# Nanobody substitutions against a Planctomycetaceae plasmid stabilization system protein

The nanobody covered a mostly helical surface of the plasmid stabilization system protein from Planctomycetaceae, where hydrophobic side chains lay among charged ones. All structures and outcomes were computed by a prediction model, and none was measured in a laboratory.

Target sequence: MKYPIEYTEPAKNDIEEAVRWWRDHRSPAEASKWLAEIEIKINKTLSSDPERLPLAPESDLSPYGLRQLMFGLGRRLTHRIVFTIRDGKVFILRVRHAARKDLTQDDLN

Starting nanobody: EVQLVESGGGVVQPGGSLRLSCVASRITSNLWLMAWYRQTPGNQRDWLATILGKDITEYADSVKGRFTVSRDNAKNTVYLQMNSLRPEDTALYYCRDGLNDYWGQGTLVTVSS

Folding the sequences together gives this model.
Amino acid sequence: MKYPIEYTEPAKNDIEEAVRWWRDHRSPAEASKWLAEIEIKINKTLSSDPERLPLAPESDLSPYGLRQLMFGLGRRLTHRIVFTIRDGKVFILRVRHAARKDLTQDDLN
Amino acid sequence: EVQLVESGGGVVQPGGSLRLSCVASRITSNLWLMAWYRQTPGNQRDWLATILGKDITEYADSVKGRFTVSRDNAKNTVYLQMNSLRPEDTALYYCRDGLNDYWGQGTLVTVSS
């Protein structure tokens, strides 16, 4: 069974911010690589078996729970992808740098 | 379901220009993440350009400065403007909706004298 994946506007904005950071502080090529690889990781991991990912520390902020997928280029995991599962779909809620503090309810609105 | 249809390919002389179009037949995203690739026979698809959000564009080194990606949301279309074309640009060109991993069927560009 394959889960459709939807991105919220905050998640899209997070991705755009990350791509600008990579472009400005590394290179356009690394920004493109980061974007392509995070998209592949999300689709490969979350479309088929999203329920196996661990609950996020902030899971209580949603009645459906929040789960997370860690991502980075190479060996270092630099970002966490926060998502929820409902109605047979995956909703990507946020894409945050792993060093940032836990989400609040306002971050999910 | 989303269908992507590329058009605008053809035969052009070296140094010439072409504008490719990619029309989405159904709006399942607002063209938030779209990309162009090309493929020669027997090879994998090569990434060329990406447009993300309102104004983020990225290009492969091989096409930077010659190709420009743009989007027209009113027409549900993404464009690839190709200038200063070279024989090595001869390929089948694809657009891709990166959110949902949809691909078009491709449009052929031939650059020859």

Residues are numbered sequentially along each chain, not by an antibody scheme. Initially, the binder's CDR1 residues W32 and L33 met target K12, I15, E16 and L35, and framework W47 met target S32. CDR2 lay against target E16, V19, R20, P28 and L35, while CDR3 reached target Y7 and E39. Each candidate carried substitutions in the incumbent, the best binder so far, and was compared with it.

## E58I/L99F

E58I/L99F was predicted to boost binding greatly and became the incumbent. In CDR2, E58 had touched target P28, whereas I58 rested against target R23, A31 and S32. In CDR3, F99 kept the leucine's contact with target Y7. An uncharged, branched side chain plausibly suited the surface around target A31 better than a carboxylate, although the substitutions were not tested separately.

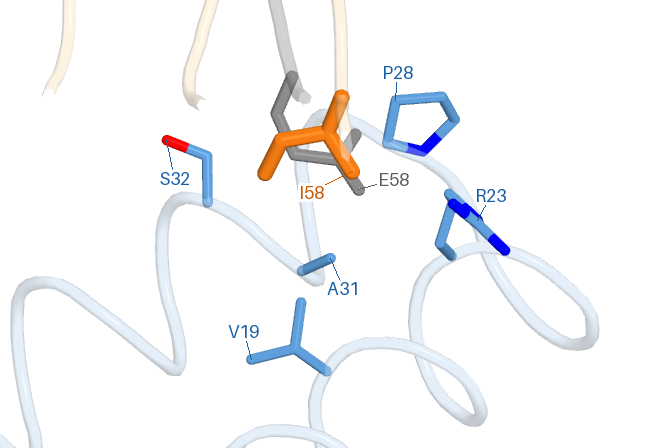
E58I is shown with target V19, R23, P28, A31 and S32, with the old side chain gray, the new one orange and target residues blue. Throughout, dashed lines are the polar contacts of just the one model drawn; the description keeps to bonds found in a majority of the models.

## L52F/G53A/I56V

With L52F/G53A/I56V in CDR2, predicted binding was essentially unchanged, and the incumbent stayed. F52 added target I15 and L35 to the leucine's contacts with E16 and V19. A53, like the glycine, only grazed target E16, and V56 remained beside target E16 and R20. The loop's backbone gained hydrogen bonds to target E16 while binder W32 lost its own, so gains and losses may have cancelled.

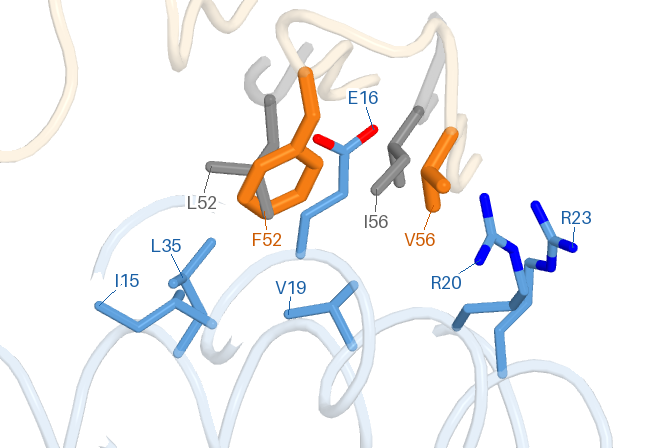
L52F and I56V are shown with target I15, E16, V19, R20, R23 and L35.

## L52W/G98S/F99L

Predicted binding was stronger with L52W/G98S/F99L, the new incumbent. The pose shifted: where L52 had met target E16 and V19, W52 lay against target Y7, K12, I15 and L35 and hydrogen-bonded to E39. Residue 99 moved from target Y7 to E39, I40 and N43, while S98 merely brushed target I40. Tryptophan offers both a broad nonpolar face and an NH donor, which may have suited this mixed patch, but its contribution was not isolated.

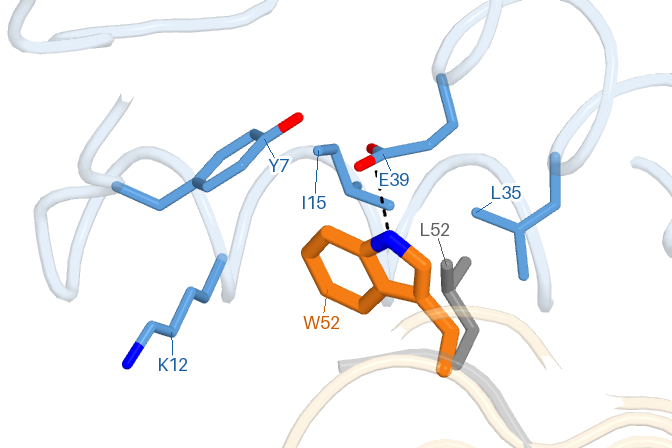
L52W is shown with target Y7, K12, I15, L35 and E39, with the old binder laid onto the new pose.

## Y59P/L99F

Y59P/L99F made predicted binding much weaker and was dropped. Residue 59 in CDR2 hardly reached target P28 before or after, and F99 kept the leucine's contacts with target E39, I40 and N43. The contacts did not explain the loss. Proline lacks a backbone NH and may have strained the segment next to binder I58.

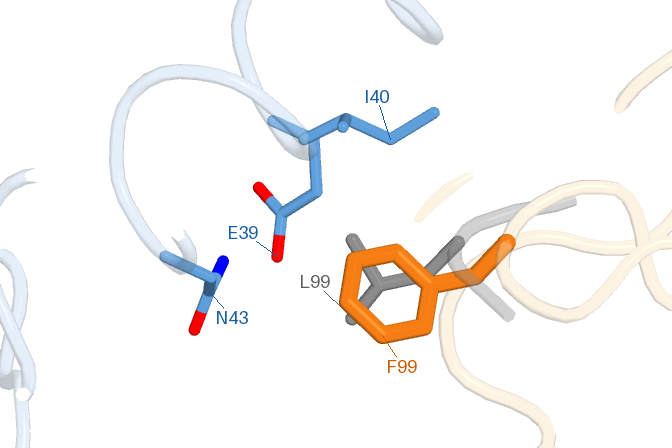
L99F is shown with target E39, I40 and N43.

## W52M/L99Y

W52M/L99Y was predicted to diminish binding and was not retained. M52 met target I15, E16, V19 and L35 but lacked tryptophan's hydrogen bond to target E39. Y99 left target E39, I40 and N43 for Y7, and binder L33 lost target A36 and E39. The shifted pose resembled the starting one, suggesting that W52 had helped hold the newer arrangement.

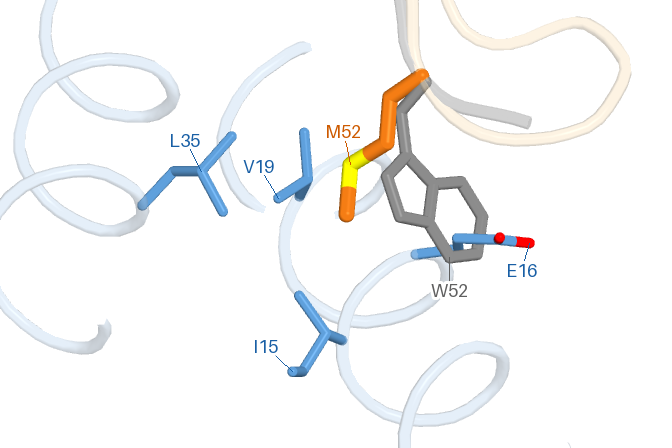
W52M is shown with target I15, E16, V19 and L35, with the old binder laid onto the new pose.

## T50L/I58T

Predicted binding fell sharply with T50L/I58T in CDR2, and the incumbent remained. The candidate could not be placed reliably on the target. T50 had hydrogen-bonded to target S32, which a leucine side chain cannot do, and I58 had covered target V19, P28, A31 and S32, a largely nonpolar patch probably less suited to threonine. Either change could have been responsible.

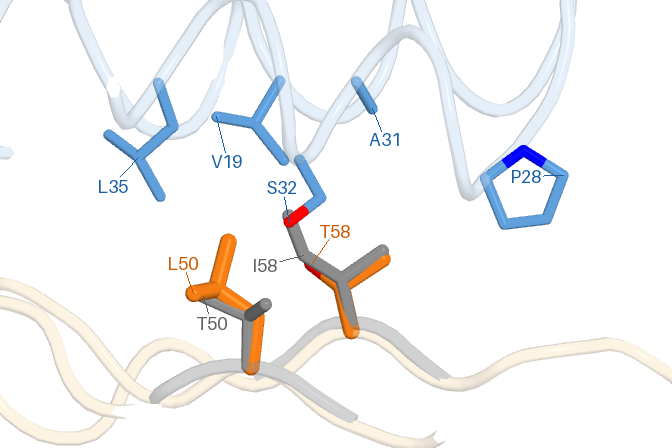
I58T and T50L are shown with target V19, P28, A31, S32 and L35, with the variant laid onto the earlier design's pose.

## I56L/L99I

I56L/L99I was predicted to boost binding and replaced the incumbent. In CDR2, L56 kept the isoleucine's contact with target E16 and also reached V19. I99 stayed against target E39 and N43 but no longer met I40. Both substitutions only moved a side-chain branch, so the gain probably reflected a better fit of shape at one or both positions.

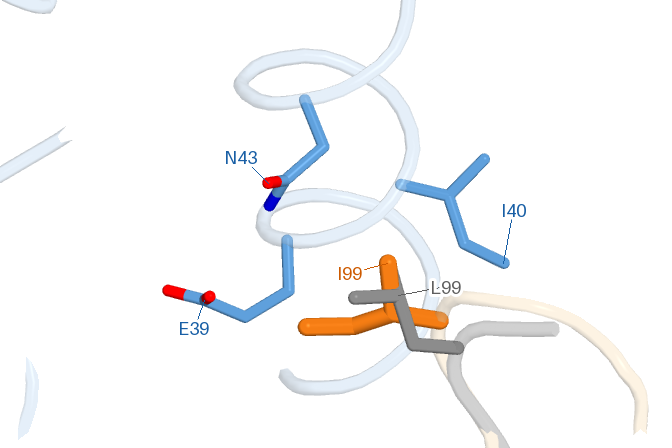
L99I is shown with target E39, I40 and N43.

## L33D/W52N

L33D/W52N gave far weaker predicted binding and was discarded. L33 had lain against target L35, A36 and E39; D33 kept only L35 and put a negative charge near that of E39. N52 also kept only target L35, giving up K12, I15 and the hydrogen bond to E39. A new salt bridge from binder K54 to target E9 apparently could not offset the repulsion and lost packing.

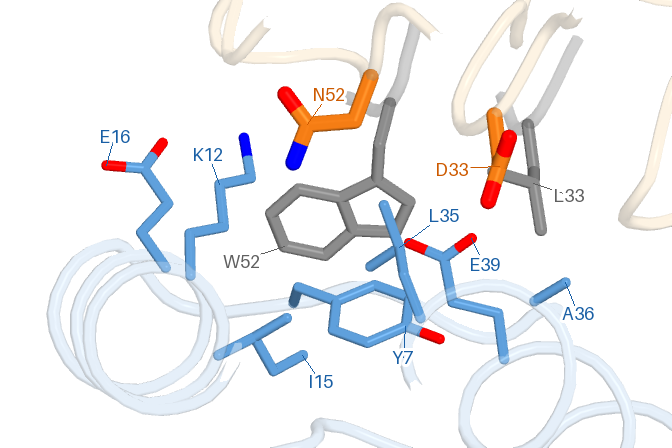
W52N and L33D are shown with target Y7, K12, I15, E16, L35, A36 and E39.

## L33H/L56P/S98T

L33H/L56P/S98T was predicted to diminish binding greatly, leaving the incumbent in place. H33 preserved the leucine's contacts and added a hydrogen bond to target E39, but binder W32 lost its own bond to E39 and its contact with target Y7. P56 no longer held target E16 or V19, and T98 remained peripheral. The added hydrogen bond seemed a poor exchange for the contacts lost.

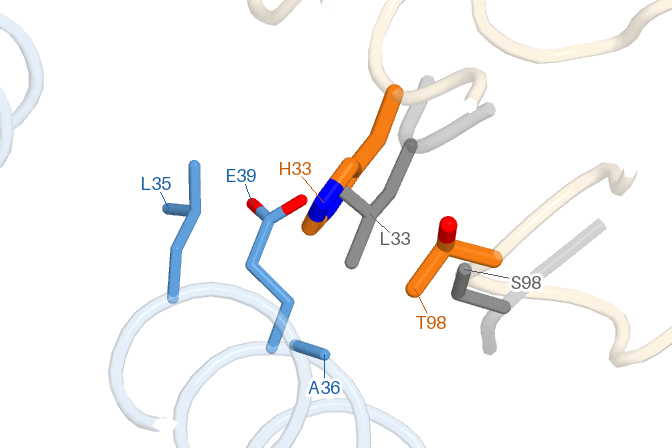
L33H and S98T are shown with target L35, A36 and E39.

## T50N/I58T/Y59R

With T50N/I58T/Y59R, predicted binding was much weaker, and the candidate was set aside. The pose changed, with N50 and T58 hydrogen-bonding to target E16 instead of occupying the region around target S32. R59 found no lasting partner, and binder W32 lost target Y7 and E39. The new polar contacts apparently did not replace the anchoring by binder T50 and I58.

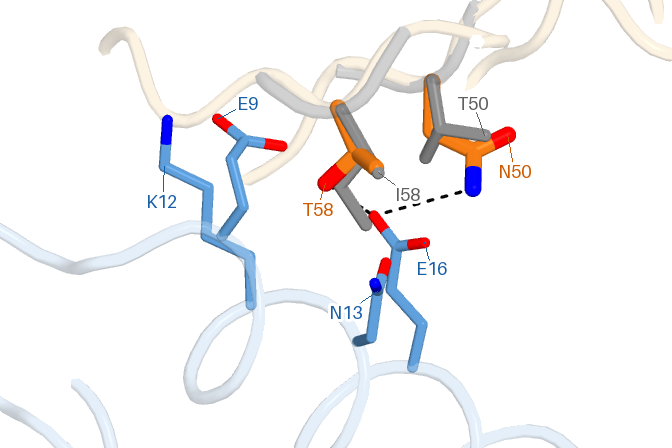
I58T and T50N are shown with target E9, K12, N13 and E16, with the old binder laid onto the new pose.

## W32Y/W52L/I99L

Predicted binding dropped steeply with W32Y/W52L/I99L, which was not kept. Both tryptophans had hydrogen-bonded to target E39. In a shifted pose, Y32 met target K12 and bonded to E16, L52 returned to target E16 and V19, and L99 returned to target Y7. Binder T50 also lost its bond to target S32. The tryptophans had probably helped fix the binder's position around target E39.

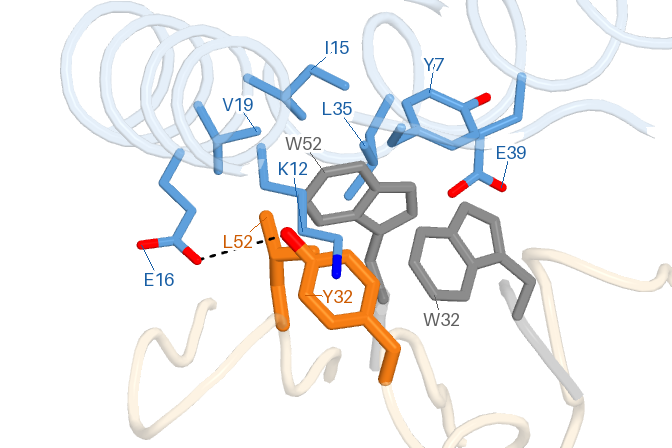
W52L and W32Y are shown with target Y7, K12, I15, E16, V19, L35 and E39.

## I58D/I99L

I58D/I99L left predicted binding far weaker, and the incumbent stood. No dependable pose emerged. Leucine at 99 had been tolerated in an earlier incumbent, so the likelier cause was D58, which put a short, charged side chain where isoleucine had covered target V19, P28 and A31.

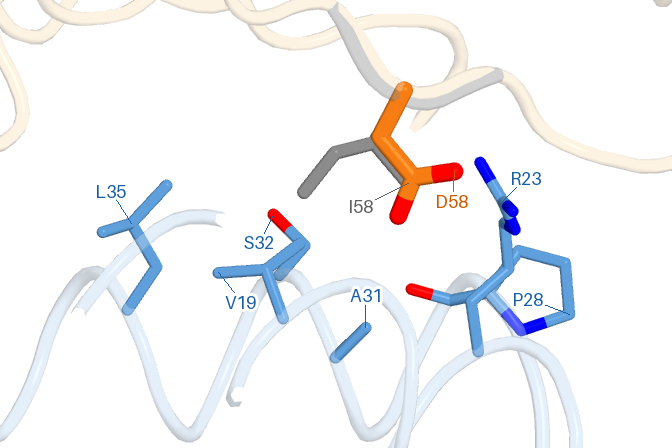
I58D is shown with target V19, R23, P28, A31, S32 and L35, with the variant laid onto the earlier design's pose.

## L33F/S98M

L33F/S98M was predicted to diminish binding substantially and was dropped. F33 met the same target residues as leucine, L35, A36 and E39, and M98 only skimmed target A36. Elsewhere, binder W47 and T50 lost their hydrogen bonds to target S32, and binder W32 traded target Y7 for K12. The larger side chains may have disturbed the surrounding fit.

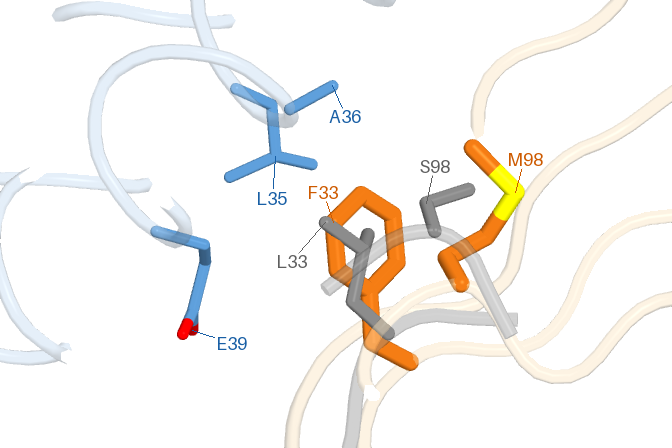
L33F and S98M are shown with target L35, A36 and E39.

## T50D/L56Y/I58T

Much weaker predicted binding followed T50D/L56Y/I58T, and the incumbent was retained. The position of the binder was too uncertain to assign contacts. The substitutions introduced a charge at the residue that had bonded to target S32 and replaced both aliphatic side chains that had met target V19, so several causes were plausible.

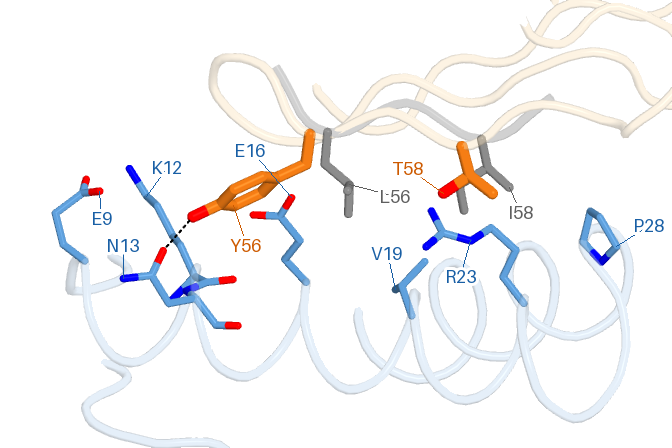
I58T and L56Y are shown with target E9, K12, N13, E16, V19, R23 and P28.

## W32F/I99K

For W32F/I99K, predicted binding was weaker, and the candidate was not adopted. F32 kept target Y7 but had no donor for target E39. K99 touched target N43 and formed no salt bridge with E39, which isoleucine had contacted. Binder W52 also lost its packing against target E39, suggesting a general loosening around that glutamate.

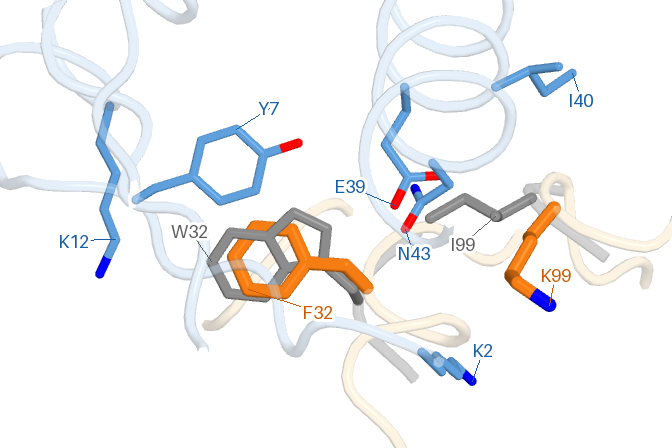
I99K and W32F are shown with target K2, Y7, K12, E39, I40 and N43.

## T50R/I99W

T50R/I99W was predicted to diminish binding and did not displace the incumbent. R50 still hydrogen-bonded to target S32, now also to its backbone, and reached target L35. W99 kept target E39 and N43, added I5 and made a backbone hydrogen bond with N43. These richer contacts did not account for the loss, though accommodating the larger side chains may have carried a cost.

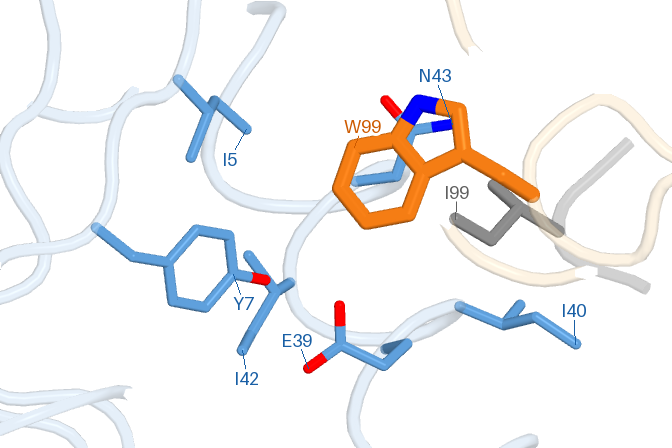
I99W is shown with target I5, Y7, E39, I40, I42 and N43.

## I58N/Y59Q/I99M

With I58N/Y59Q/I99M, predicted binding was far weaker, and the incumbent held. The model yielded no trustworthy placement. Y59 had scarcely contacted the target, whereas I58 had covered the patch around target A31 and I99 had met target E39 and N43. A polar amide at 58 was a likely cause, in line with the threonine and aspartate candidates, though it was not isolated.

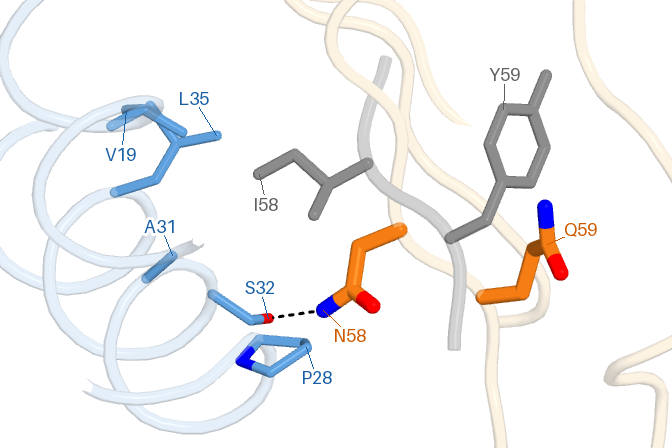
I58N and Y59Q are shown with target V19, P28, A31, S32 and L35.

## Final design and the target's preferences

The best design came from the I56L/L99I candidate and carried L52W/I56L/E58I/G98S/L99I relative to the start. Its predicted binding was much stronger than the starting nanobody's, and its interface was modelled with confidence.

Final nanobody: EVQLVESGGGVVQPGGSLRLSCVASRITSNLWLMAWYRQTPGNQRDWLATIWGKDLTIYADSVKGRFTVSRDNAKNTVYLQMNSLRPEDTALYYCRDSINDYWGQGTLVTVSS

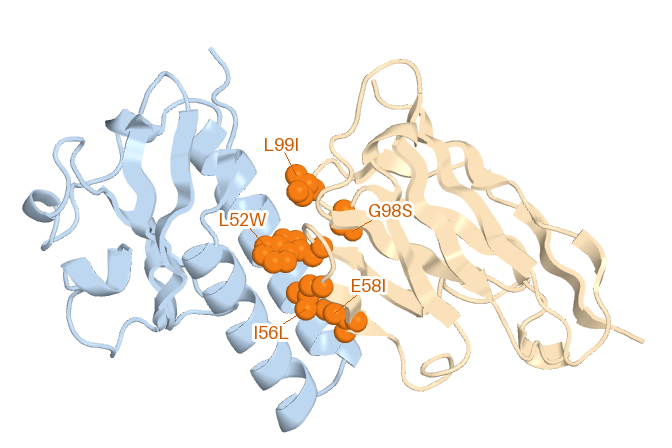
The whole final complex is shown with the target pale blue, the binder pale orange and side chains that differ from the start as orange spheres.

Because substitutions always came in groups, preferences at single positions remained inferences. The predictions favored tryptophan at binder positions 32 and 52, each hydrogen-bonding to target E39, with W32 against target Y7 and W52 against target K12, I15 and L35. They also favored medium-sized aliphatic side chains in the binder: L33 on target L35 and A36, L56 on target E16 and V19, I58 on target V19, P28 and A31, and I99 beside target E39 and N43. Binder T50 supplied a small hydroxyl partner for target S32, which framework W47 also engaged, while binder S98 contributed little direct contact.

The predictions disfavored candidates with polar or charged residues at binder position 58, aspartate or a ring at 33, proline at 56 or 59, or a replacement for T50 or either of those tryptophans. Extra bulk or hydrogen bonds did not reliably help, and the favored binder combined close nonpolar packing with hydrogen bonds to target S32 and E39.